# Mutations in an antibody Fv directed at a TonB C-terminal domain-containing protein

Target, a TonB C-terminal domain-containing protein from Chromobacteriaceae: MRKTKWLAGLLAAGMAAGAVAAGCSHQEAPDYPLKALRDEVGGVVKVMFQTRADGTVAGIQSADWRQIPPQYRSGFRYEINKALREYRCTPGASLTQEFAFRMEEE

Starting Fv (VH and VL): VH: QVQLVQSGAEVKKPGASVKVSCKAFGYTFTSYDMHWVRQAPGQGLEWVGWIIPISGLTNYAQKFQGRVTMTRDTSISTAYMELSRLRSDDTAVYYCARLAPRKYAADIWGQGTMVTVSS VL: DIQMTQSPSSVSASVGDRVTIACRASESIYDRLNWYQQRPGKAPQLLIYAASNLQSGVPSRFSGSGSGTDFTLTINSLQPEDFATYYCQQDGGFQLTFGGGTKLEIK

The two are predicted to dock like this:
Amino acid sequence: MRKTKWLAGLLAAGMAAGAVAAGCSHQEAPDYPLKALRDEVGGVVKVMFQTRADGTVAGIQSADWRQIPPQYRSGFRYEINKALREYRCTPGASLTQEFAFRMEEE
Amino acid sequence: QVQLVQSGAEVKKPGASVKVSCKAFGYTFTSYDMHWVRQAPGQGLEWVGWIIPISGLTNYAQKFQGRVTMTRDTSISTAYMELSRLRSDDTAVYYCARLAPRKYAADIWGQGTMVTVSS
Amino acid sequence: DIQMTQSPSSVSASVGDRVTIACRASESIYDRLNWYQQRPGKAPQLLIYAASNLQSGVPSRFSGSGSGTDFTLTINSLQPEDFATYYCQQDGGFQLTFGGGTKLEIK
């Protein structure tokens, strides 16, 4: 599942199907948390979330953290939650998004 | 007029279950999330969980996982919260509250249902 | 879970006073902070949403401010009906948590 290294926010959820994440008409890449960026911390977060009648995110069912140490997770959670608030998706659905955080280096 | 009307007070023994109803009036029931919040006597507000009426999907506070079940009947615009294996510290007023989607805030509350758990 | 700390837990004030109530989140919730008023024996009522937006029908003497972790509710020129308990509530983490409440009592 190691996909694009340029996309610091979105990984694979729509790309594995060759499309934008199924069920979302709008998605937003989270910003890289400043502390994590400074400390060169990255990884992948797989989030299952639920949408309400107007297609906005109502809540997060679960999150699976890979390679991100616990002490950095609050910063990533903040940026992911901020991005998810801008999502517009299929109403009343349970959807999955992987967020990849990798530093682009020469 | 937009309002939420809850079922009446309940007295239960430890180990029993209670099911509280919340009927919506004056708005499209399936367009708004329904939250449940409780308040023990003399205490603050505690979030129990929510249900998305259009889908039936739920999300519960960790403290209540395994003991709470939230359901709804869209044909009568009614949400339900069932709490099982009751104990004395479940004694509280239980509120239903409608979440305004873009505000992410509970703009309409039910009158509350007192649930008393005593031997 | 994101913990919400309200202060003070109670405050005594007189009609006409200006009161400020504080709410602090254990981690940043940007502007995802709501304020509720609960009069004795009544259900809570929404006052402020998204830190600073006044709910319809709420008097303009109420205002909210803050972002990130630190938020305040301000009540200018207290009225007799304002003596109640006030709760902050966050949804920045999509699981709601309430502050412990601030009881506003008449002096």

Antibody residues carry the prefix H: (heavy) or L: (light), and target residues have none. Numbering is sequential along each chain, not by an antibody scheme.

The site had two parts. Strands and loops around Q50–A53, A58–I60 and G92–S94 lay mainly against CDR-H2, while a helical surface between S74 and R85 faced mainly the light chain. In the starting design, salt bridges joined H:D33 to R52, L:E27 to R77 and L:D91 to R85.

Nothing was measured experimentally; all structures and effects on binding were computed. Each round applied script-chosen mutations to the running best.

## Round 1: H:P101→Q

Predicted affinity after H:P101→Q declined from that of the starting design. The CDR-H3 proline had rested against R52, whereas glutamine only grazed D54, and L:F94 lost contact with V57, N81 and R85. The rigid ring may have helped hold the loop against the target. Proline was kept.

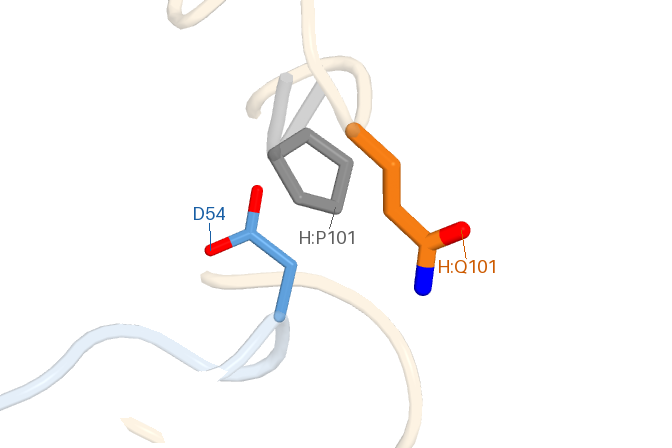
H:P101→Q near D54, with the old binder laid onto the new pose; close-ups show the old side chain in gray, the new in orange and target residues in blue. Throughout, dashed lines are the polar contacts of just the one model drawn; some don't hold up in repeat predictions, and the text doesn't count them.

## Round 2: L:Y30→F

Per the model, binding after L:Y30→F fell far below the running best. The CDR-L1 tyrosine had lain against Y78 and K82 on the helix. Although only a hydroxyl was removed, the variant could not be placed reliably, so its contacts offered no explanation. The mutation was discarded.

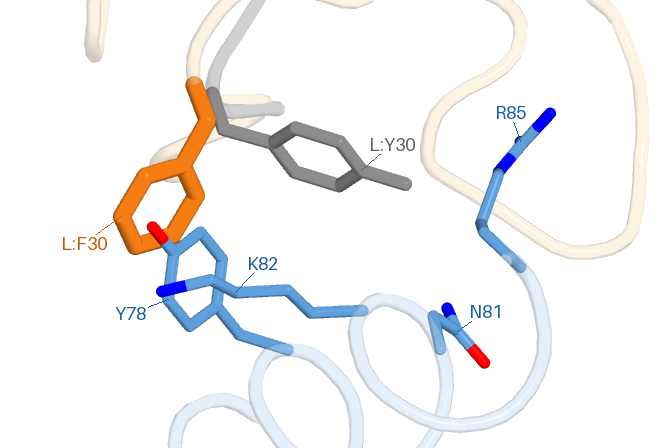
L:Y30→F laid onto the earlier design's pose, with Y78, N81, K82 and R85.

## Round 3: H:W50→Y/H:I52→L

For H:W50→Y/H:I52→L, computed binding to the target was higher. In CDR-H2, tryptophan had packed against Q50 and A58, and the smaller tyrosine instead hydrogen-bonded to Q50. Leucine preserved the isoleucine's contact with A58. Elsewhere, L:F94 exchanged V57 and G59 for A63 and R77, and L:S28 left Y78.

A polar partner for the Q50 amide plausibly helped, but this round could not separate the two mutations. Both were carried forward.

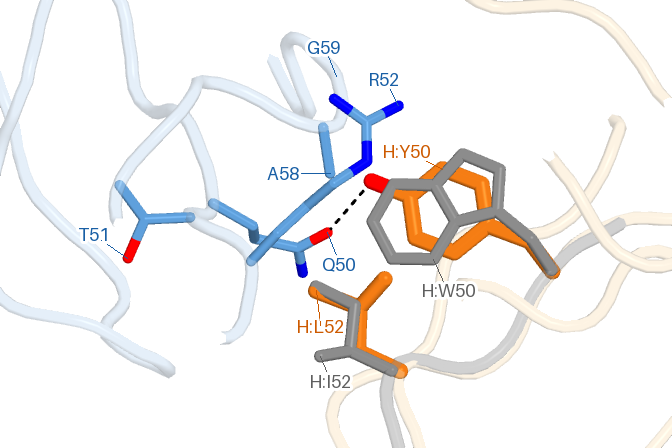
H:W50→Y/H:I52→L with Q50, T51, R52, A58 and G59.

## Round 4: H:D33→Y/H:L57→I

H:D33→Y/H:L57→I seemed to hurt predicted binding severely. The CDR-H1 aspartate had paired with R52, and the CDR-H2 leucine had covered Q50, A93 and S94. No dependable pose emerged for the variant. Loss of the charge, the bulk of tyrosine or the different branching of isoleucine could each have contributed. Neither mutation was retained.

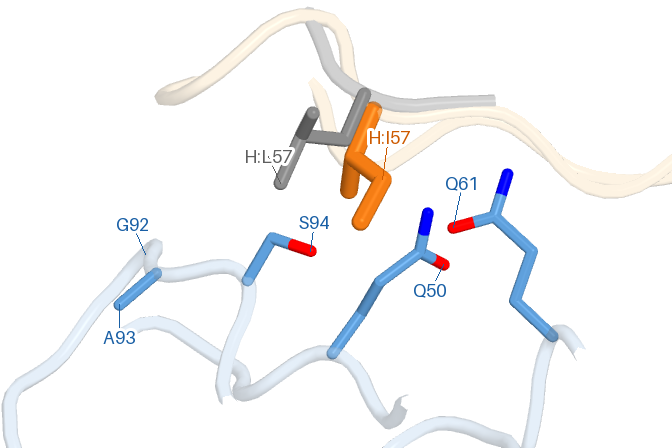
H:L57→I laid onto the earlier design's pose, with Q50, Q61, G92, A93 and S94.

## Round 5: H:I54→F

The H:I54→F variant was predicted to associate with the target more readily than the running best. Isoleucine at this CDR-H2 position had reached only A53, while phenylalanine also met P91 and G92. The broad ring probably suited these small residues, which leave room to approach the backbone. H:D33 lost its packing against R52, but the variant became the running best.

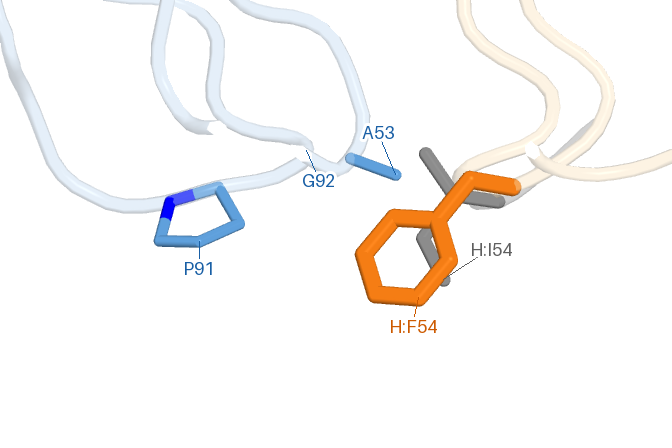
H:I54→F with A53, P91 and G92.

## Round 6: H:Y104→R

Modelled affinity after H:Y104→R showed no clear departure from the running best. The CDR-H3 tyrosine had leaned on R85, and arginine put a second positive charge near that residue. Such a pairing is usually unfavorable, and the contacts did not explain why it was tolerated. Tyrosine stayed.

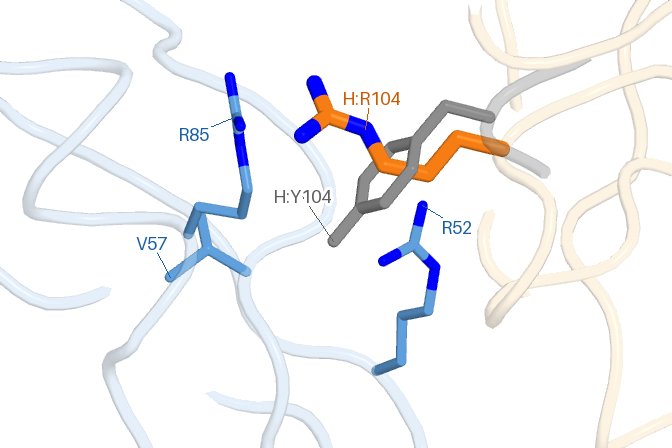
H:Y104→R with R52, V57 and R85.

## Round 7: H:Y50→L/L:Y30→I

According to the model, binding after H:Y50→L/L:Y30→I moved sharply downward. H:Y50 had hydrogen-bonded to Q50 and rested on G59, but leucine found no stable partner. Isoleucine at L:30 maintained the contact with Y78.

The pose shifted: the light chain gained contacts with S74 and Y78, while CDR-H2 lost its hold on G92, A93 and S94. The missing heavy-chain tyrosine was a plausible cause, though the pair left this unresolved. Both mutations were dropped.

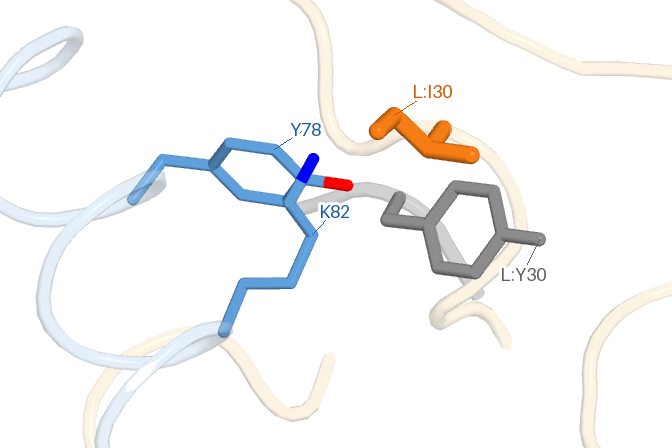
L:Y30→I with Y78 and K82.

## Round 8: H:F54→V

For H:F54→V, expected binding was lower. Valine touched A53 but gave up P91 and G92, and renewed packing between H:D33 and R52 did not compensate. Like isoleucine, valine appeared too short to span the patch. Phenylalanine was retained.

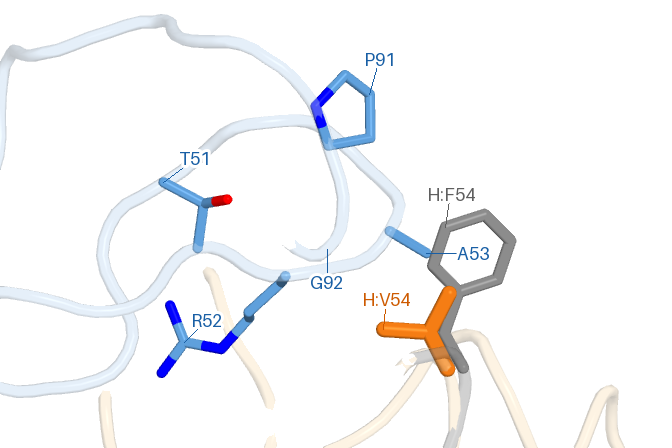
H:F54→V with T51, R52, A53, P91 and G92.

## Round 9: L:Y30→G

L:Y30→G seemed to help binding in the prediction. Tyrosine had packed against Y78, which glycine scarcely reached. H:D33 regained its packing on R52, and L:R32 stopped pressing against the like-charged R85.

A more flexible CDR-L1 may have let the interface settle. Size alone was not a sufficient explanation, however, since the smaller trim to phenylalanine had fared so poorly. Glycine entered the running best.

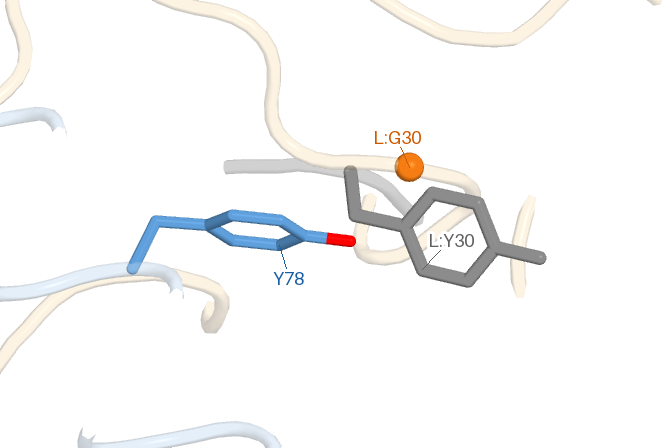
L:Y30→G with Y78.

## Round 10: H:S55→K

The H:S55→K variant was computed to associate about as readily as the running best. Serine and lysine both touched G92 from CDR-H2, although H:D33 lost its packing on R52 in the variant. The added charge found no partner and apparently offered little. Serine was kept.

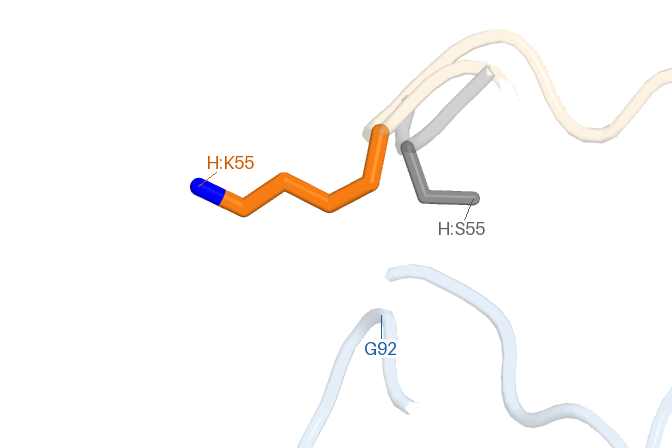
H:S55→K with G92.

## Round 11: H:D33→E

Predicted affinity with H:D33→E was essentially that of the running best. Glutamate preserved the salt bridge to R52, while its packing moved from R52 to A58. The position therefore seemed to accept either side-chain length when the negative charge remained. Aspartate stayed in place.

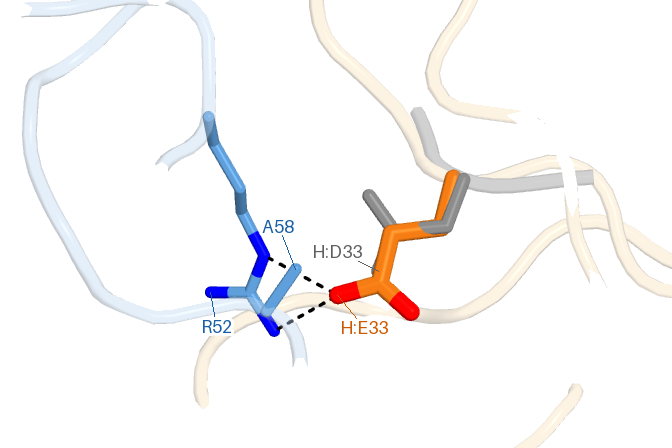
H:D33→E with R52 and A58.

## Round 12: H:Y50→W/H:F54→I

Per the model, binding moved downward after H:Y50→W/H:F54→I, which restored two starting residues. Tryptophan packed against Q50 and A58 without the tyrosine's hydrogen bonds to Q50 and the G59 backbone. Isoleucine held A53 but not P91 or G92.

Elsewhere, gains including a salt bridge from L:E27 to R77 came with losses at Q61 and between H:P101 and R52. Either reversion could have caused the decline, and neither was adopted.

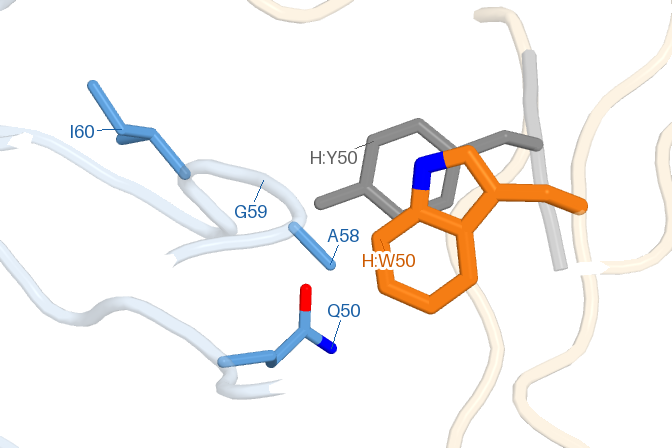
H:Y50→W in the double mutant, with Q50, A58, G59 and I60.

## Round 13: H:Y50→W

For H:Y50→W alone, modelled binding was lower than for the running best. Packing on Q50 and A58 again replaced the two hydrogen bonds, while L:E27 paired with R77 and L:F94 lost I80. Because H:L52 remained, this comparison isolated a benefit of the tyrosine introduced in round 3, probably arising from its hydroxyl. Tyrosine was kept.

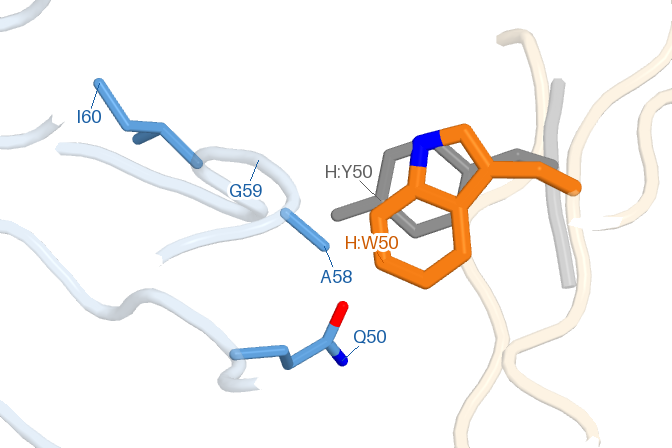
H:Y50→W as a single mutation, with Q50, A58, G59 and I60.

## Round 14: H:Y50→L

H:Y50→L appeared to do great harm to computed binding. Leucine made no lasting contact in place of those with Q50 and G59. The losses spread along CDR-H2: H:L57 left A93, and H:T58 and H:N59 lost hydrogen bonds to Q50 and I60, respectively.

The predicted order of tyrosine, tryptophan, then leucine suggested that an aromatic ring supported this loop and that well-placed hydrogen bonds added to it. This mutation could by itself have accounted for the fall in round 7, and it was rejected.

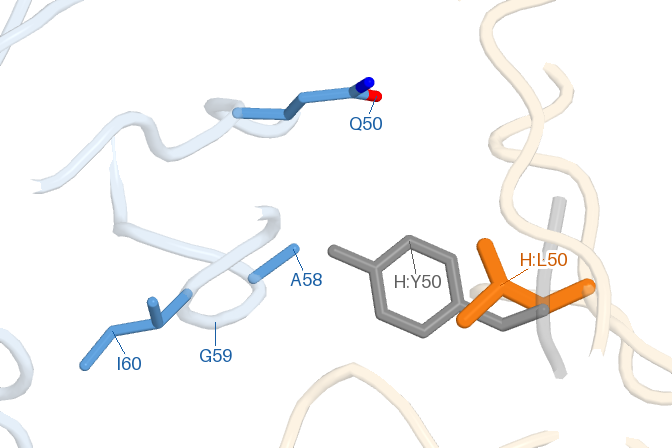
H:Y50→L with Q50, A58, G59 and I60.

## Round 15: H:D33→T/L:D91→A

The H:D33→T/L:D91→A variant was predicted to associate far less readily than the running best. H:D33 had formed a salt bridge with R52. L:D91, in CDR-L3, had formed another with R85, along with backbone hydrogen bonds to N81 and R85. The variant's placement was uncertain. Removing both acids probably left the arginines without charge partners, but the effect could not be apportioned. The running best was unchanged.

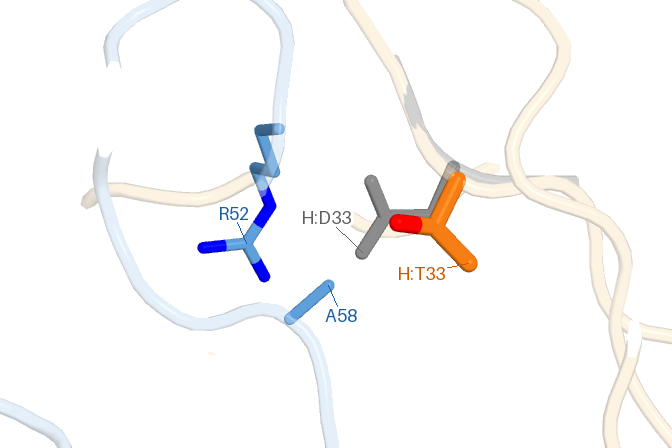
H:D33→T laid onto the earlier design's pose, with R52 and A58.

## The final design and the target's preferences

The best design overall came from round 9 and carried H:W50→Y/H:I52→L/H:I54→F/L:Y30→G. It was predicted to bind far better than the starting Fv, with a confidently modelled interface.

Final Fv: VH: QVQLVQSGAEVKKPGASVKVSCKAFGYTFTSYDMHWVRQAPGQGLEWVGYILPFSGLTNYAQKFQGRVTMTRDTSISTAYMELSRLRSDDTAVYYCARLAPRKYAADIWGQGTMVTVSS VL: DIQMTQSPSSVSASVGDRVTIACRASESIGDRLNWYQQRPGKAPQLLIYAASNLQSGVPSRFSGSGSGTDFTLTINSLQPEDFATYYCQQDGGFQLTFGGGTKLEIK

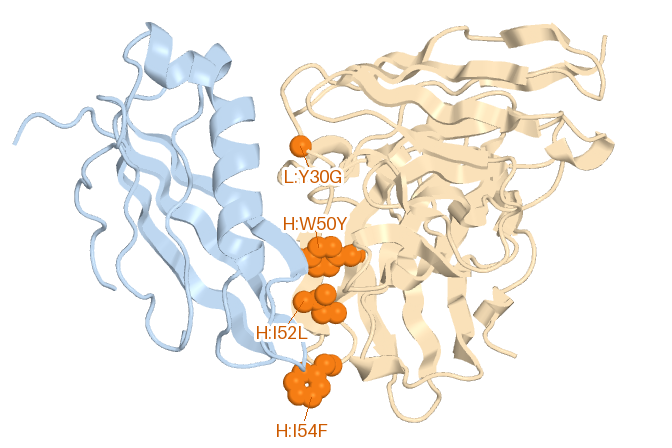
The final complex, with the target in pale blue, the binder in pale orange and side chains that differ from the start as orange spheres.

On the strands and loops, the predictions favored two aromatic residues: a tyrosine at H:50 that hydrogen-bonded to Q50 and G59, and a phenylalanine at H:54 that spanned A53, P91 and G92. Beside R52, they preferred proline to glutamine at H:101. Against the helix, glycine was the best residue tried at L:30, for reasons that remained uncertain.

The predictions also appeared to favor acids at H:33 and L:91, opposite R52 and R85, although these charges were removed only in double mutants. H:L52, H:L57 and L:F94 supplied hydrophobic packing, but none was tested alone. Glutamate at H:33, lysine at H:55 and arginine at H:104 were tolerated without gain.

The changes to avoid, on these predictions, were tryptophan and especially leucine at H:50, a short branched side chain at H:54, glutamine at H:101, phenylalanine at L:30, and combinations that stripped R52 or R85 of an acidic partner.